Mutating a minibinder against the sensor of an ECF-type sigma factor

The target was a sensor of an ECF-type sigma factor, possibly a single domain of it: MNKKALALYILLFGTFLAHAQGPVRDRIKTLKVAFITEHVGLTSKEAQEFWPIYNDHEEIMEDIRRKERAELRNNIANAQELSTNESEQLLDNLIALQFNKQKAEQEFLSKLRTVIPAKKVLLLVKAEEDFKRQMIQQFRKRRGRD

The starting design was a 70-residue helical minibinder: MKSFSKEDVEMAVEILQLFTDGDGDLEDKLKDEDVDEDVARYLQAMVQYVEDNGLDPDELLEVFASKESA

Modelled complex:
Amino acid sequence: MNKKALALYILLFGTFLAHAQGPVRDRIKTLKVAFITEHVGLTSKEAQEFWPIYNDHEEIMEDIRRKERAELRNNIANAQELSTNESEQLLDNLIALQFNKQKAEQEFLSKLRTVIPAKKVLLLVKAEEDFKRQMIQQFRKRRGRD
Amino acid sequence: MKSFSKEDVEMAVEILQLFTDGDGDLEDKLKDEDVDEDVARYLQAMVQYVEDNGLDPDELLEVFASKESA
């Protein structure tokens, strides 16, 4: 009896929570977590150690990419007007950002292999590419059907 | 472009975040998945806007969402 009432409330809250889960961003993040967990084959114990490392990496990469976009936007649009010194400085900054990106990726893979087997790290690389494909397909289907 | 809803734009923005290393990977995947030309052009225009102005979902909603005044 209480289980049936709880199930009904969960169904009603499920509809409300889907509506109240806010932006599409949270929904896609939830899908990504589920997709990676399943396709990499993360156990519950592995997931507890994996996700903090993964999320920290995503924040670091977002910051680097934001800086890279800012450098390109502010300077490449006026590239023909840059002095030699300005051009050298912009190129040095972009090279430094690329180095930081590579270093962050190497540290990420290094940390991951301490908490999951190397095979699962490789499956993560595949899962991320597959998730991109799945999201494009879902967007295509929404446009075509709904 | 005028057929894209606010939710479609929000979903497109989140998809773009998956391709944060540049738009070349997105273009290749759009071709591989046989995406409609309208969808591909819409996503690529959003990539260009992000490259030019930064990623701001509200700005992208204003620029790319279907908002025909009655």

The site combined a hydrophobic strip, formed by target Phe131, Met135, Ile136 and Phe139, with an arginine-rich rim. The binder laid Met11, Ile15, Leu18 and Phe19 of its first helix along that strip, supported by Leu30 in helix 2 and Val39 and Leu43 in helix 3.

Every structure and binding outcome described here was computed rather than measured. Each variant was made from, and compared with, the best binder so far, called the parent.

1. In a word, the prediction for Leu30Ala was worse. Binder Leu30 had rested against target Ile136, and the variant could not be placed reliably on the target. Alanine was probably too short to maintain this hydrophobic packing, and the starting design remained the parent.

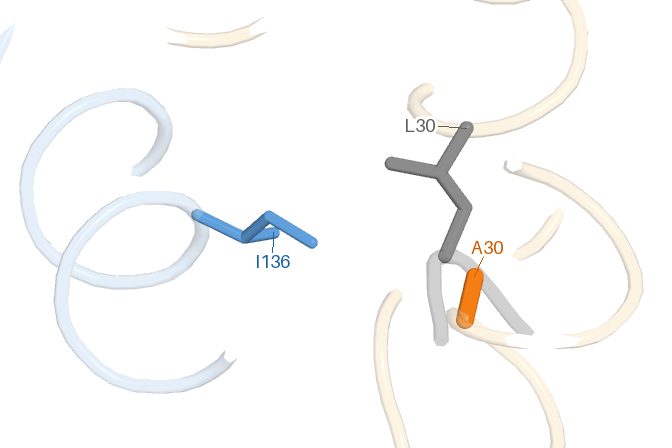
Leu30Ala is overlaid on the parent's pose near target Ile136, with the old side chain gray, the new one orange and the target blue. Throughout, dashed lines are the polar contacts of just the one model drawn; some don't hold up in repeat predictions, and the text doesn't count them.

2. It would seem from the modelling that Leu26Tyr with Asn53Ala lowered affinity. Binder Leu26 in helix 2 had only grazed target Ile136, as Asn53 in helix 3 had grazed target Arg73. No dependable binding mode emerged. Such marginal contacts did not explain the loss, and the pair was dropped.

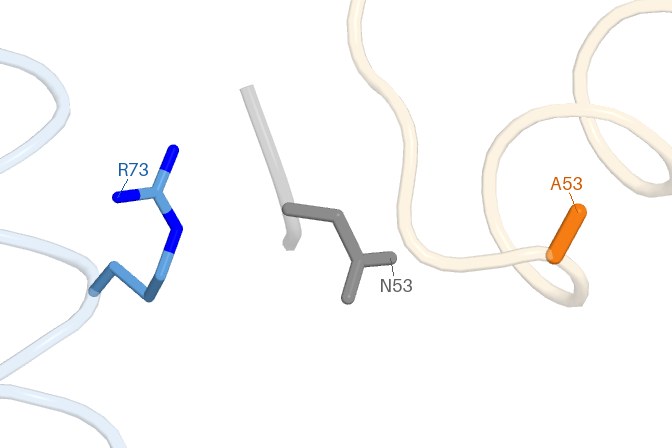
Asn53Ala is overlaid on the parent's pose beside target Arg73.

3. For Glu7Val with Leu18Tyr, predicted affinity was lower than the parent's. In helix 1, binder Glu7 had formed salt bridges with target Arg27 and Arg142, while Leu18 lay against target Phe131, Lys132 and Met135. The variant's placement was uncertain. Valine cannot form salt bridges and tyrosine adds bulk and a hydroxyl, so either could have hurt.

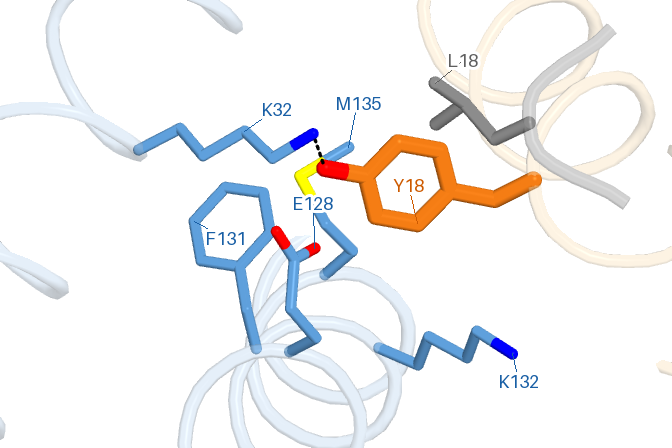
Leu18Tyr is shown with target Lys32, Glu128, Phe131, Lys132 and Met135.

4. Against the parent, Met11Asn, Gln17Arg, Leu30Ile and Asn53Gly were predicted to make a poorer binder, with no reliable pose. Binder Met11 had packed against target Gln138, Phe139 and Arg142, and Leu30 against target Ile136, whereas the other positions were peripheral. A short, polar asparagine may have suited the strip badly, although glycine could also have loosened helix 3.

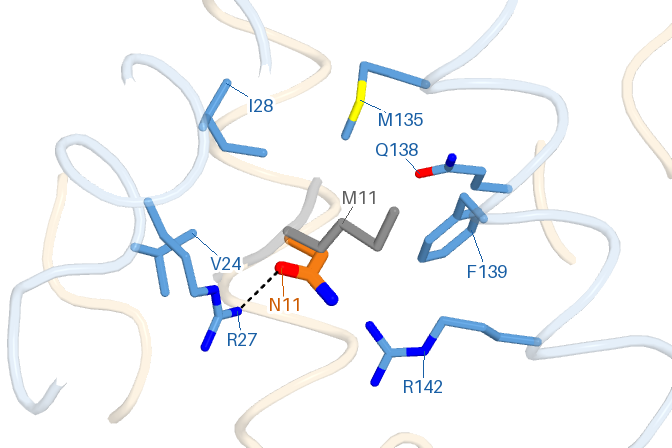
Met11Asn is shown among target residues including Met135, Gln138, Phe139 and Arg142.

5. Glu7Ser, Glu33Asp, Val39Ile and Glu51Asp in the binder were expected to lower affinity, and gave no convincing complex. Binder Glu33 in helix 2 had made a salt bridge to target Arg133 and a hydrogen bond to target Gln137. Shortening it and binder Glu7 may have put their partners out of reach, but neither mutation was tested alone.

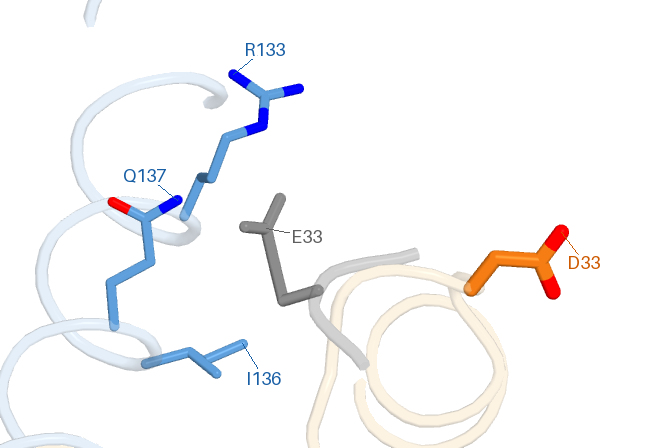
Glu33Asp is overlaid on the parent's pose with target Arg133, Ile136 and Gln137.

6. Summed up in a word, the prediction for Glu51Arg was better. Binder Glu51 in helix 3 had brushed target Arg73, while the arginine made no lasting target contact. Elsewhere, binder Lys29 gained packing against target Arg133, and binder Glu14 lost its salt bridge to target Arg25. The contacts offered no clear explanation. This variant became the parent.

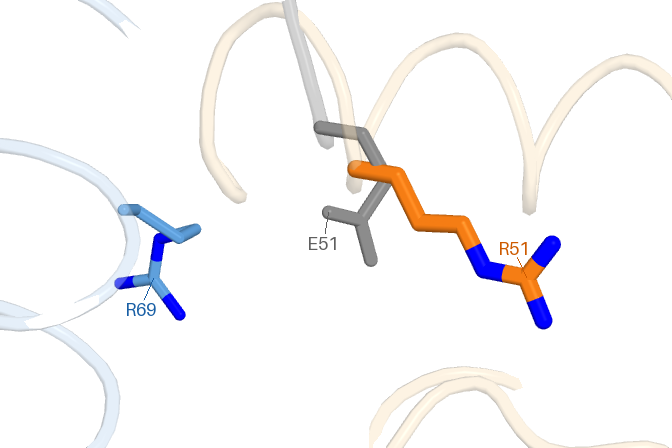
Glu51Arg is shown with target Arg69.

7. Asp25Arg with Asp34Gly appeared to leave computed affinity lower, and the pose unresolved. Both were binder loop positions. Asp25 had paired with target Lys132 while sitting near the like-charged target Glu129, and Asp34 had skimmed target Arg140. Removing acids beside these basic residues may have cost attraction. Neither mutation was kept.

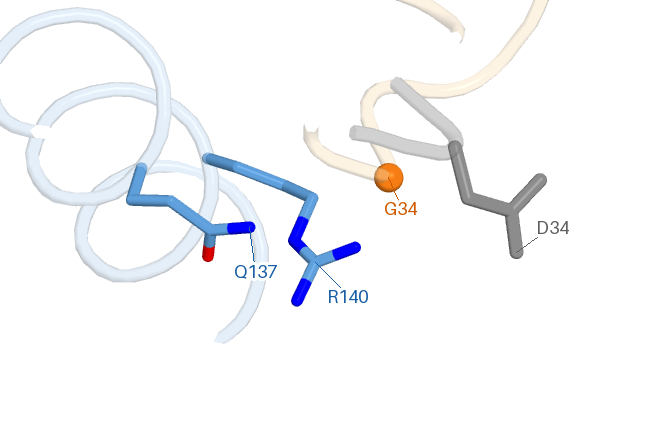
Asp34Gly is overlaid on the parent's pose near target Gln137 and Arg140.

8. For Asp36Pro with Asp56Ser, predicted affinity was higher than the parent's. Neither loop aspartate had engaged the target consistently, but Pro36 now lay against target Arg140 and Ser56 against target Arg69. The backbone of binder Gly54 also gained a hydrogen bond to target Arg73. The loops may have settled closer to the rim, and both mutations were carried forward.

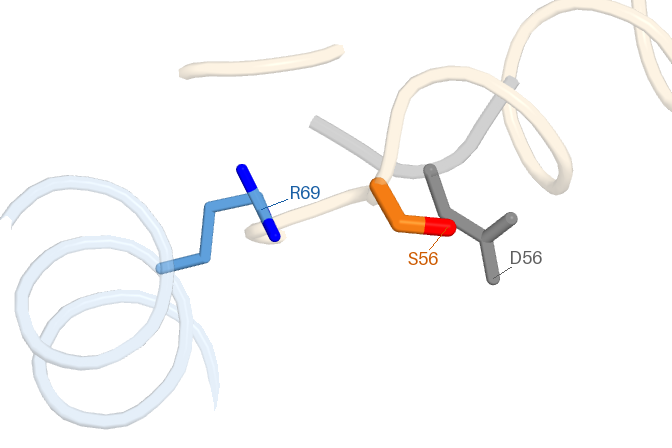
Asp56Ser is shown beside target Arg69, with the old binder overlaid on the new pose.

9. Against the parent, Gln17Arg, Asp32Glu and Val39Asp were predicted to make a better binder. In helix 2, the longer Glu32 reached target Arg133 for a new salt bridge. Asp39 gave up valine's contact with target Phe139 but added a salt bridge to target Arg143. Binder Arg17 newly leaned on target Arg25 despite their like charges. Charge pairing plausibly helped, and all three entered the parent.

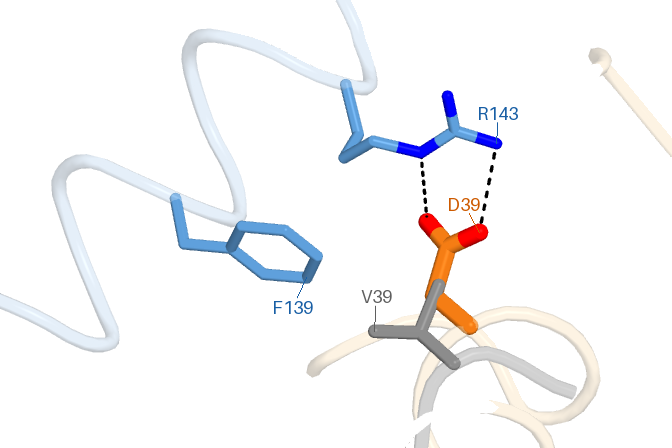
Val39Asp is shown with target Phe139 and Arg143.

10. Glu10Asp and Met11Phe in helix 1 were expected to lower affinity. Asp10 still touched target Val24, and Phe11 added target Val24 and Ile28 to methionine's partners, target Gln138 and Phe139. However, binder Ser5 lost a hydrogen bond to target Arg142, and binder Lys29 lost contact with target Ile136. The rigid ring may have shifted the binder, so broader local packing need not mean a better fit.

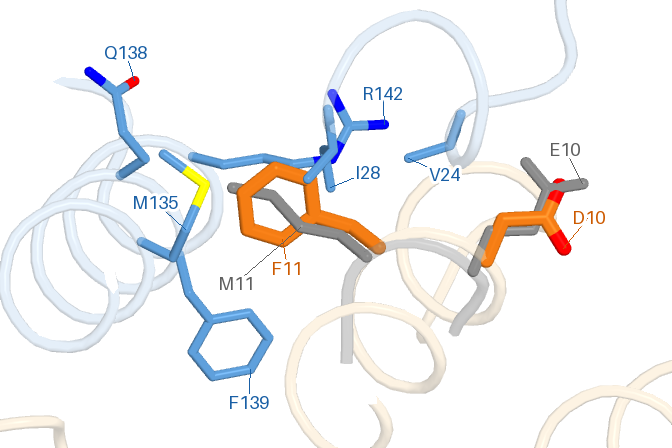
Met11Phe and Glu10Asp are shown with target Val24, Ile28, Met135, Gln138, Phe139 and Arg142.

11. Put briefly, the prediction for Thr20Tyr with Asp39Trp was far worse. In the loop after helix 1, Tyr20 kept contact with target Arg65 and added target Arg69. Trp39 spread across target Phe139, Arg142 and Arg143 but sacrificed the salt bridge. Binder Ser3 and Phe4 also lost their hold on target Arg143, suggesting that added bulk displaced the binder's N-terminus.

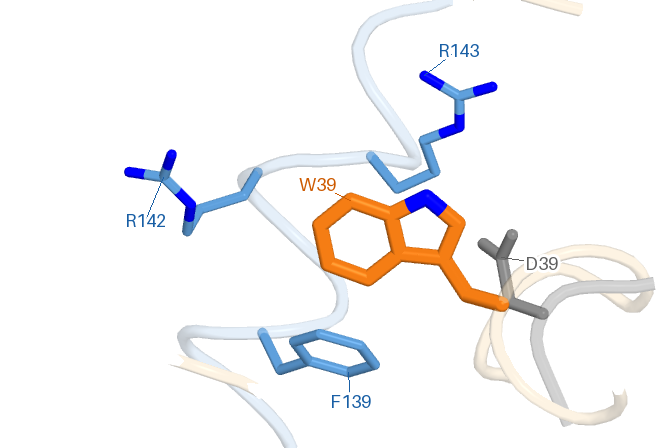
Asp39Trp is shown with target Phe139, Arg142 and Arg143.

12. It would seem that Arg17Ser, Leu18Phe and Thr20Ser left modelled affinity much lower. The serines gave up packing against target Arg25 and Arg65, respectively. Phe18 retained target Phe131 and Lys132 but traded target Met135 for Lys32. Both the smaller side chains and the ring's drift from the hydrophobic strip could have contributed.

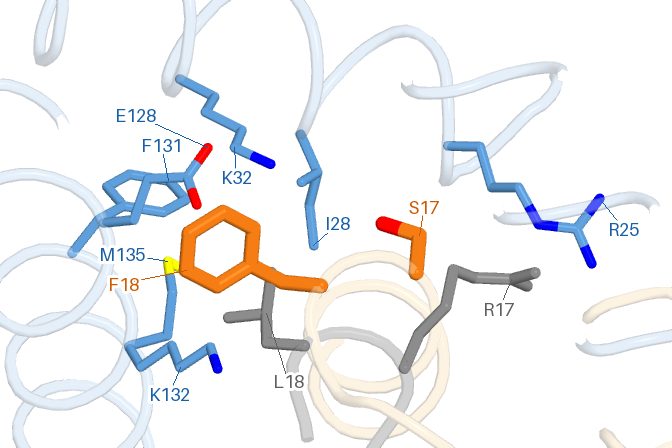
Leu18Phe and Arg17Ser are shown with target residues including Arg25, Lys32, Phe131 and Met135.

13. For Phe19Val with Leu30Met, predicted affinity was far below the parent's, and no trustworthy pose was found. Both original binder residues had pressed on target Ile136, with Phe19 also covering target Lys132. Shrinking one and reshaping the other probably disrupted this shared hydrophobic cluster.

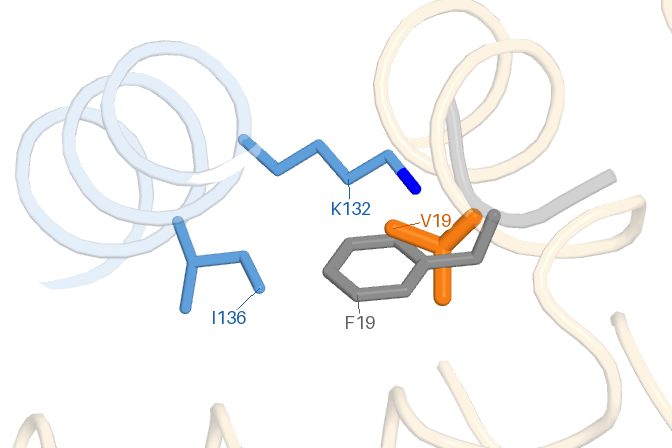
Phe19Val is shown with target Lys132 and Ile136.

14. Against the parent, Thr20Asp, Lys29Met, Asp39Lys and Tyr42Leu were predicted to make a better binder. Asp20 added a salt bridge to target Arg65. Met29 lost lysine's salt bridge to target Glu129, but kept its packing without placing a positive charge beside target Arg133. Lys39 exchanged the bridge to target Arg143 for hydrogen bonds to the backbone of target Phe139 and Arg140, and lay against that phenylalanine, which Leu42 just reached. Better charge matching may have helped, though no single mutation could be credited. All four were kept.

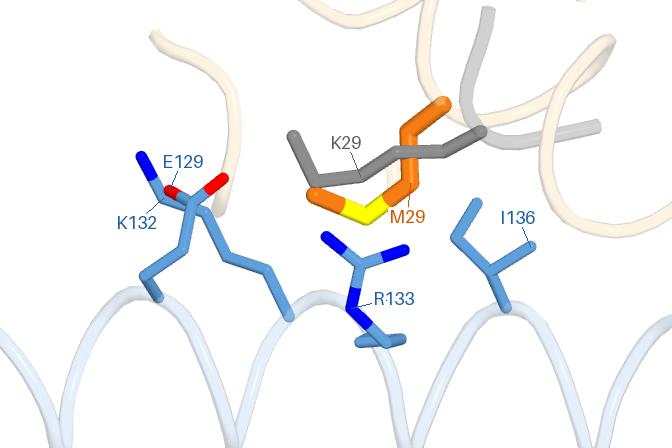
Lys29Met is shown with target Glu129, Lys132, Arg133 and Ile136.

15. Glu14Ile in helix 1 was expected to lower affinity sharply. Glutamate had lain against target Arg25 and Ile28, whereas isoleucine touched target Val24, Ile28 and Met135. Binder Glu7 and Asp8 lost salt bridges to target Arg27 and Arg142, respectively. The branched hydrophobic residue may have pulled the helix out of alignment with the basic rim.

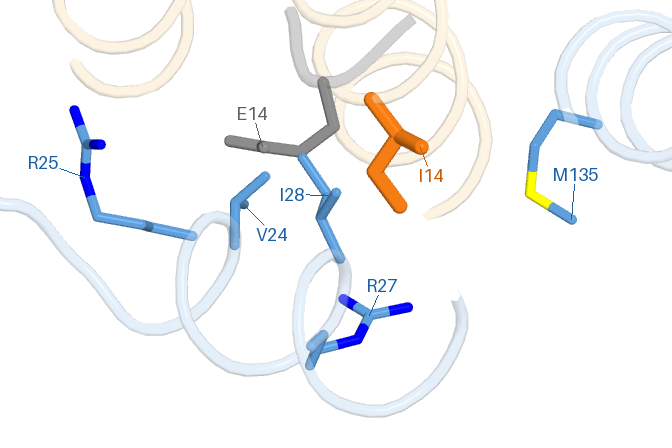
Glu14Ile is shown with target Val24, Arg25, Arg27, Ile28 and Met135.

16. In a word, the prediction for Asp34Gly alone was worse. Both old and new loop residues only brushed target Arg140, so local contacts explained little. Farther away, binder Asp21 lost its salt bridge to target Arg69 and approached the like-charged target Glu68. Extra flexibility or lost negative charge would fit both this result and variant 7.

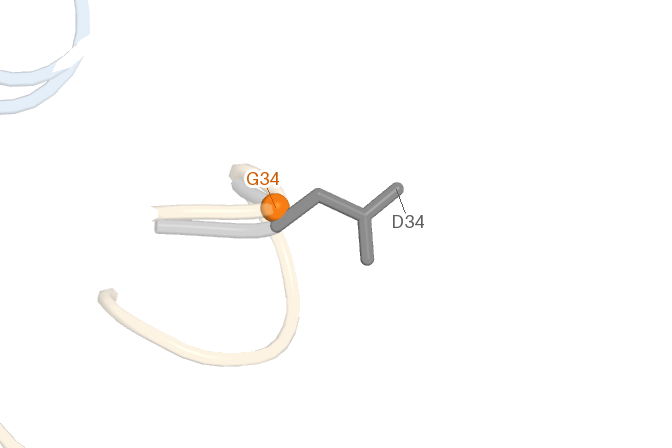
Asp34Gly is shown with no target residue near enough to be drawn.

17. Glu14Asp, Ile15Leu, Arg17Leu and Val35Thr appeared to leave computed affinity far lower, with no settled binding mode. Binder Ile15 had sat centrally against target Met135, Ile136 and Phe139. Binder Glu14 and Arg17 had both met target Arg25, while the loop residue Val35 made only glancing contact. Reshaping the binding face of helix 1 was a plausible cause.

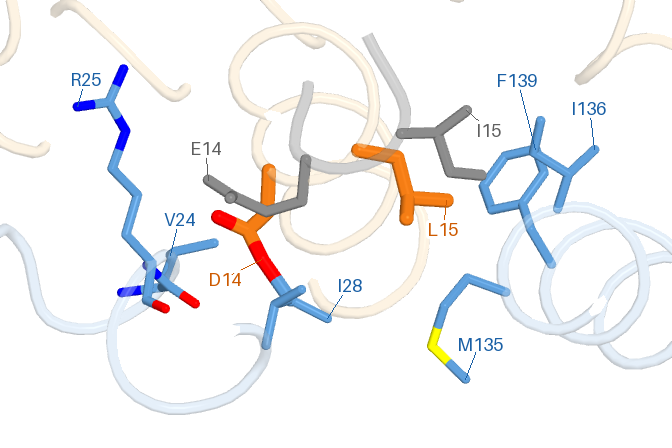
Glu14Asp and Ile15Leu are shown with target Val24, Arg25, Ile28, Met135, Ile136 and Phe139.

18. For Glu7Asp, Leu18Phe and Asn53Tyr, predicted affinity was lower than the parent's. Asp7 kept its charge but lost the bridges to target Arg27 and Arg142, presumably for lack of reach. Phe18 again left target Met135, adding target Ile28, Lys32 and Lys132. Tyr53, like asparagine, hardly met target Arg73. The parent was retained.

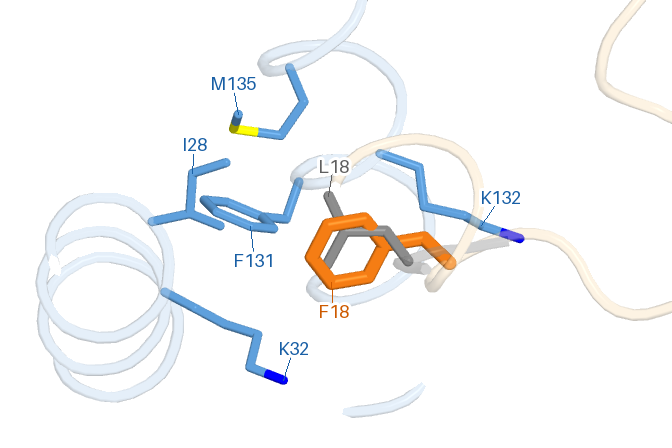
Leu18Phe is shown with target Ile28, Lys32, Phe131, Lys132 and Met135.

The best design overall was variant 14: MKSFSKEDVEMAVEILRLFDDGDGDLEDMLKEEDVPEDKARLLQAMVQYVRDNGLSPDELLEVFASKESA

Relative to the start, it carried Gln17Arg, Thr20Asp, Lys29Met, Asp32Glu, Asp36Pro, Val39Lys, Tyr42Leu, Glu51Arg and Asp56Ser. It was predicted to bind far better, with a confidently modelled interface.

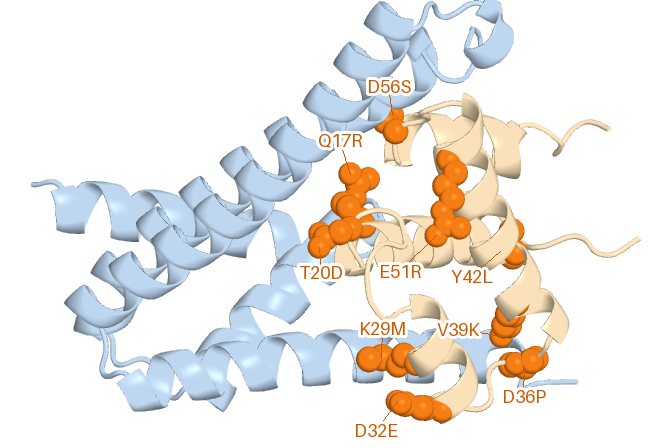
The final complex shows the target in pale blue, the binder in pale orange and side chains changed from the start as orange spheres.

For this target, the predictions favored preserving binder Met11, Ile15, Leu18, Phe19 and Leu30 against the hydrophobic strip. Every variant that altered them fared worse, including those with aromatic rings at 11 or 18, although only Leu30Ala was tested alone. Around that core they favored acids able to reach the target's arginines: glutamate at binder positions 7, 14, 32 and 33, and aspartate at 20.

Within combined variants, the predictions also favored an uncharged methionine at 29, proline at 36, serine at 56 and a charged side chain able to make polar bonds at 39. Arginine at 51 helped without a lasting contact. They argued against shortening binder Glu7, placing isoleucine at 14 or glycine at 34, and adding bulk that gained local contacts at the expense of established ones.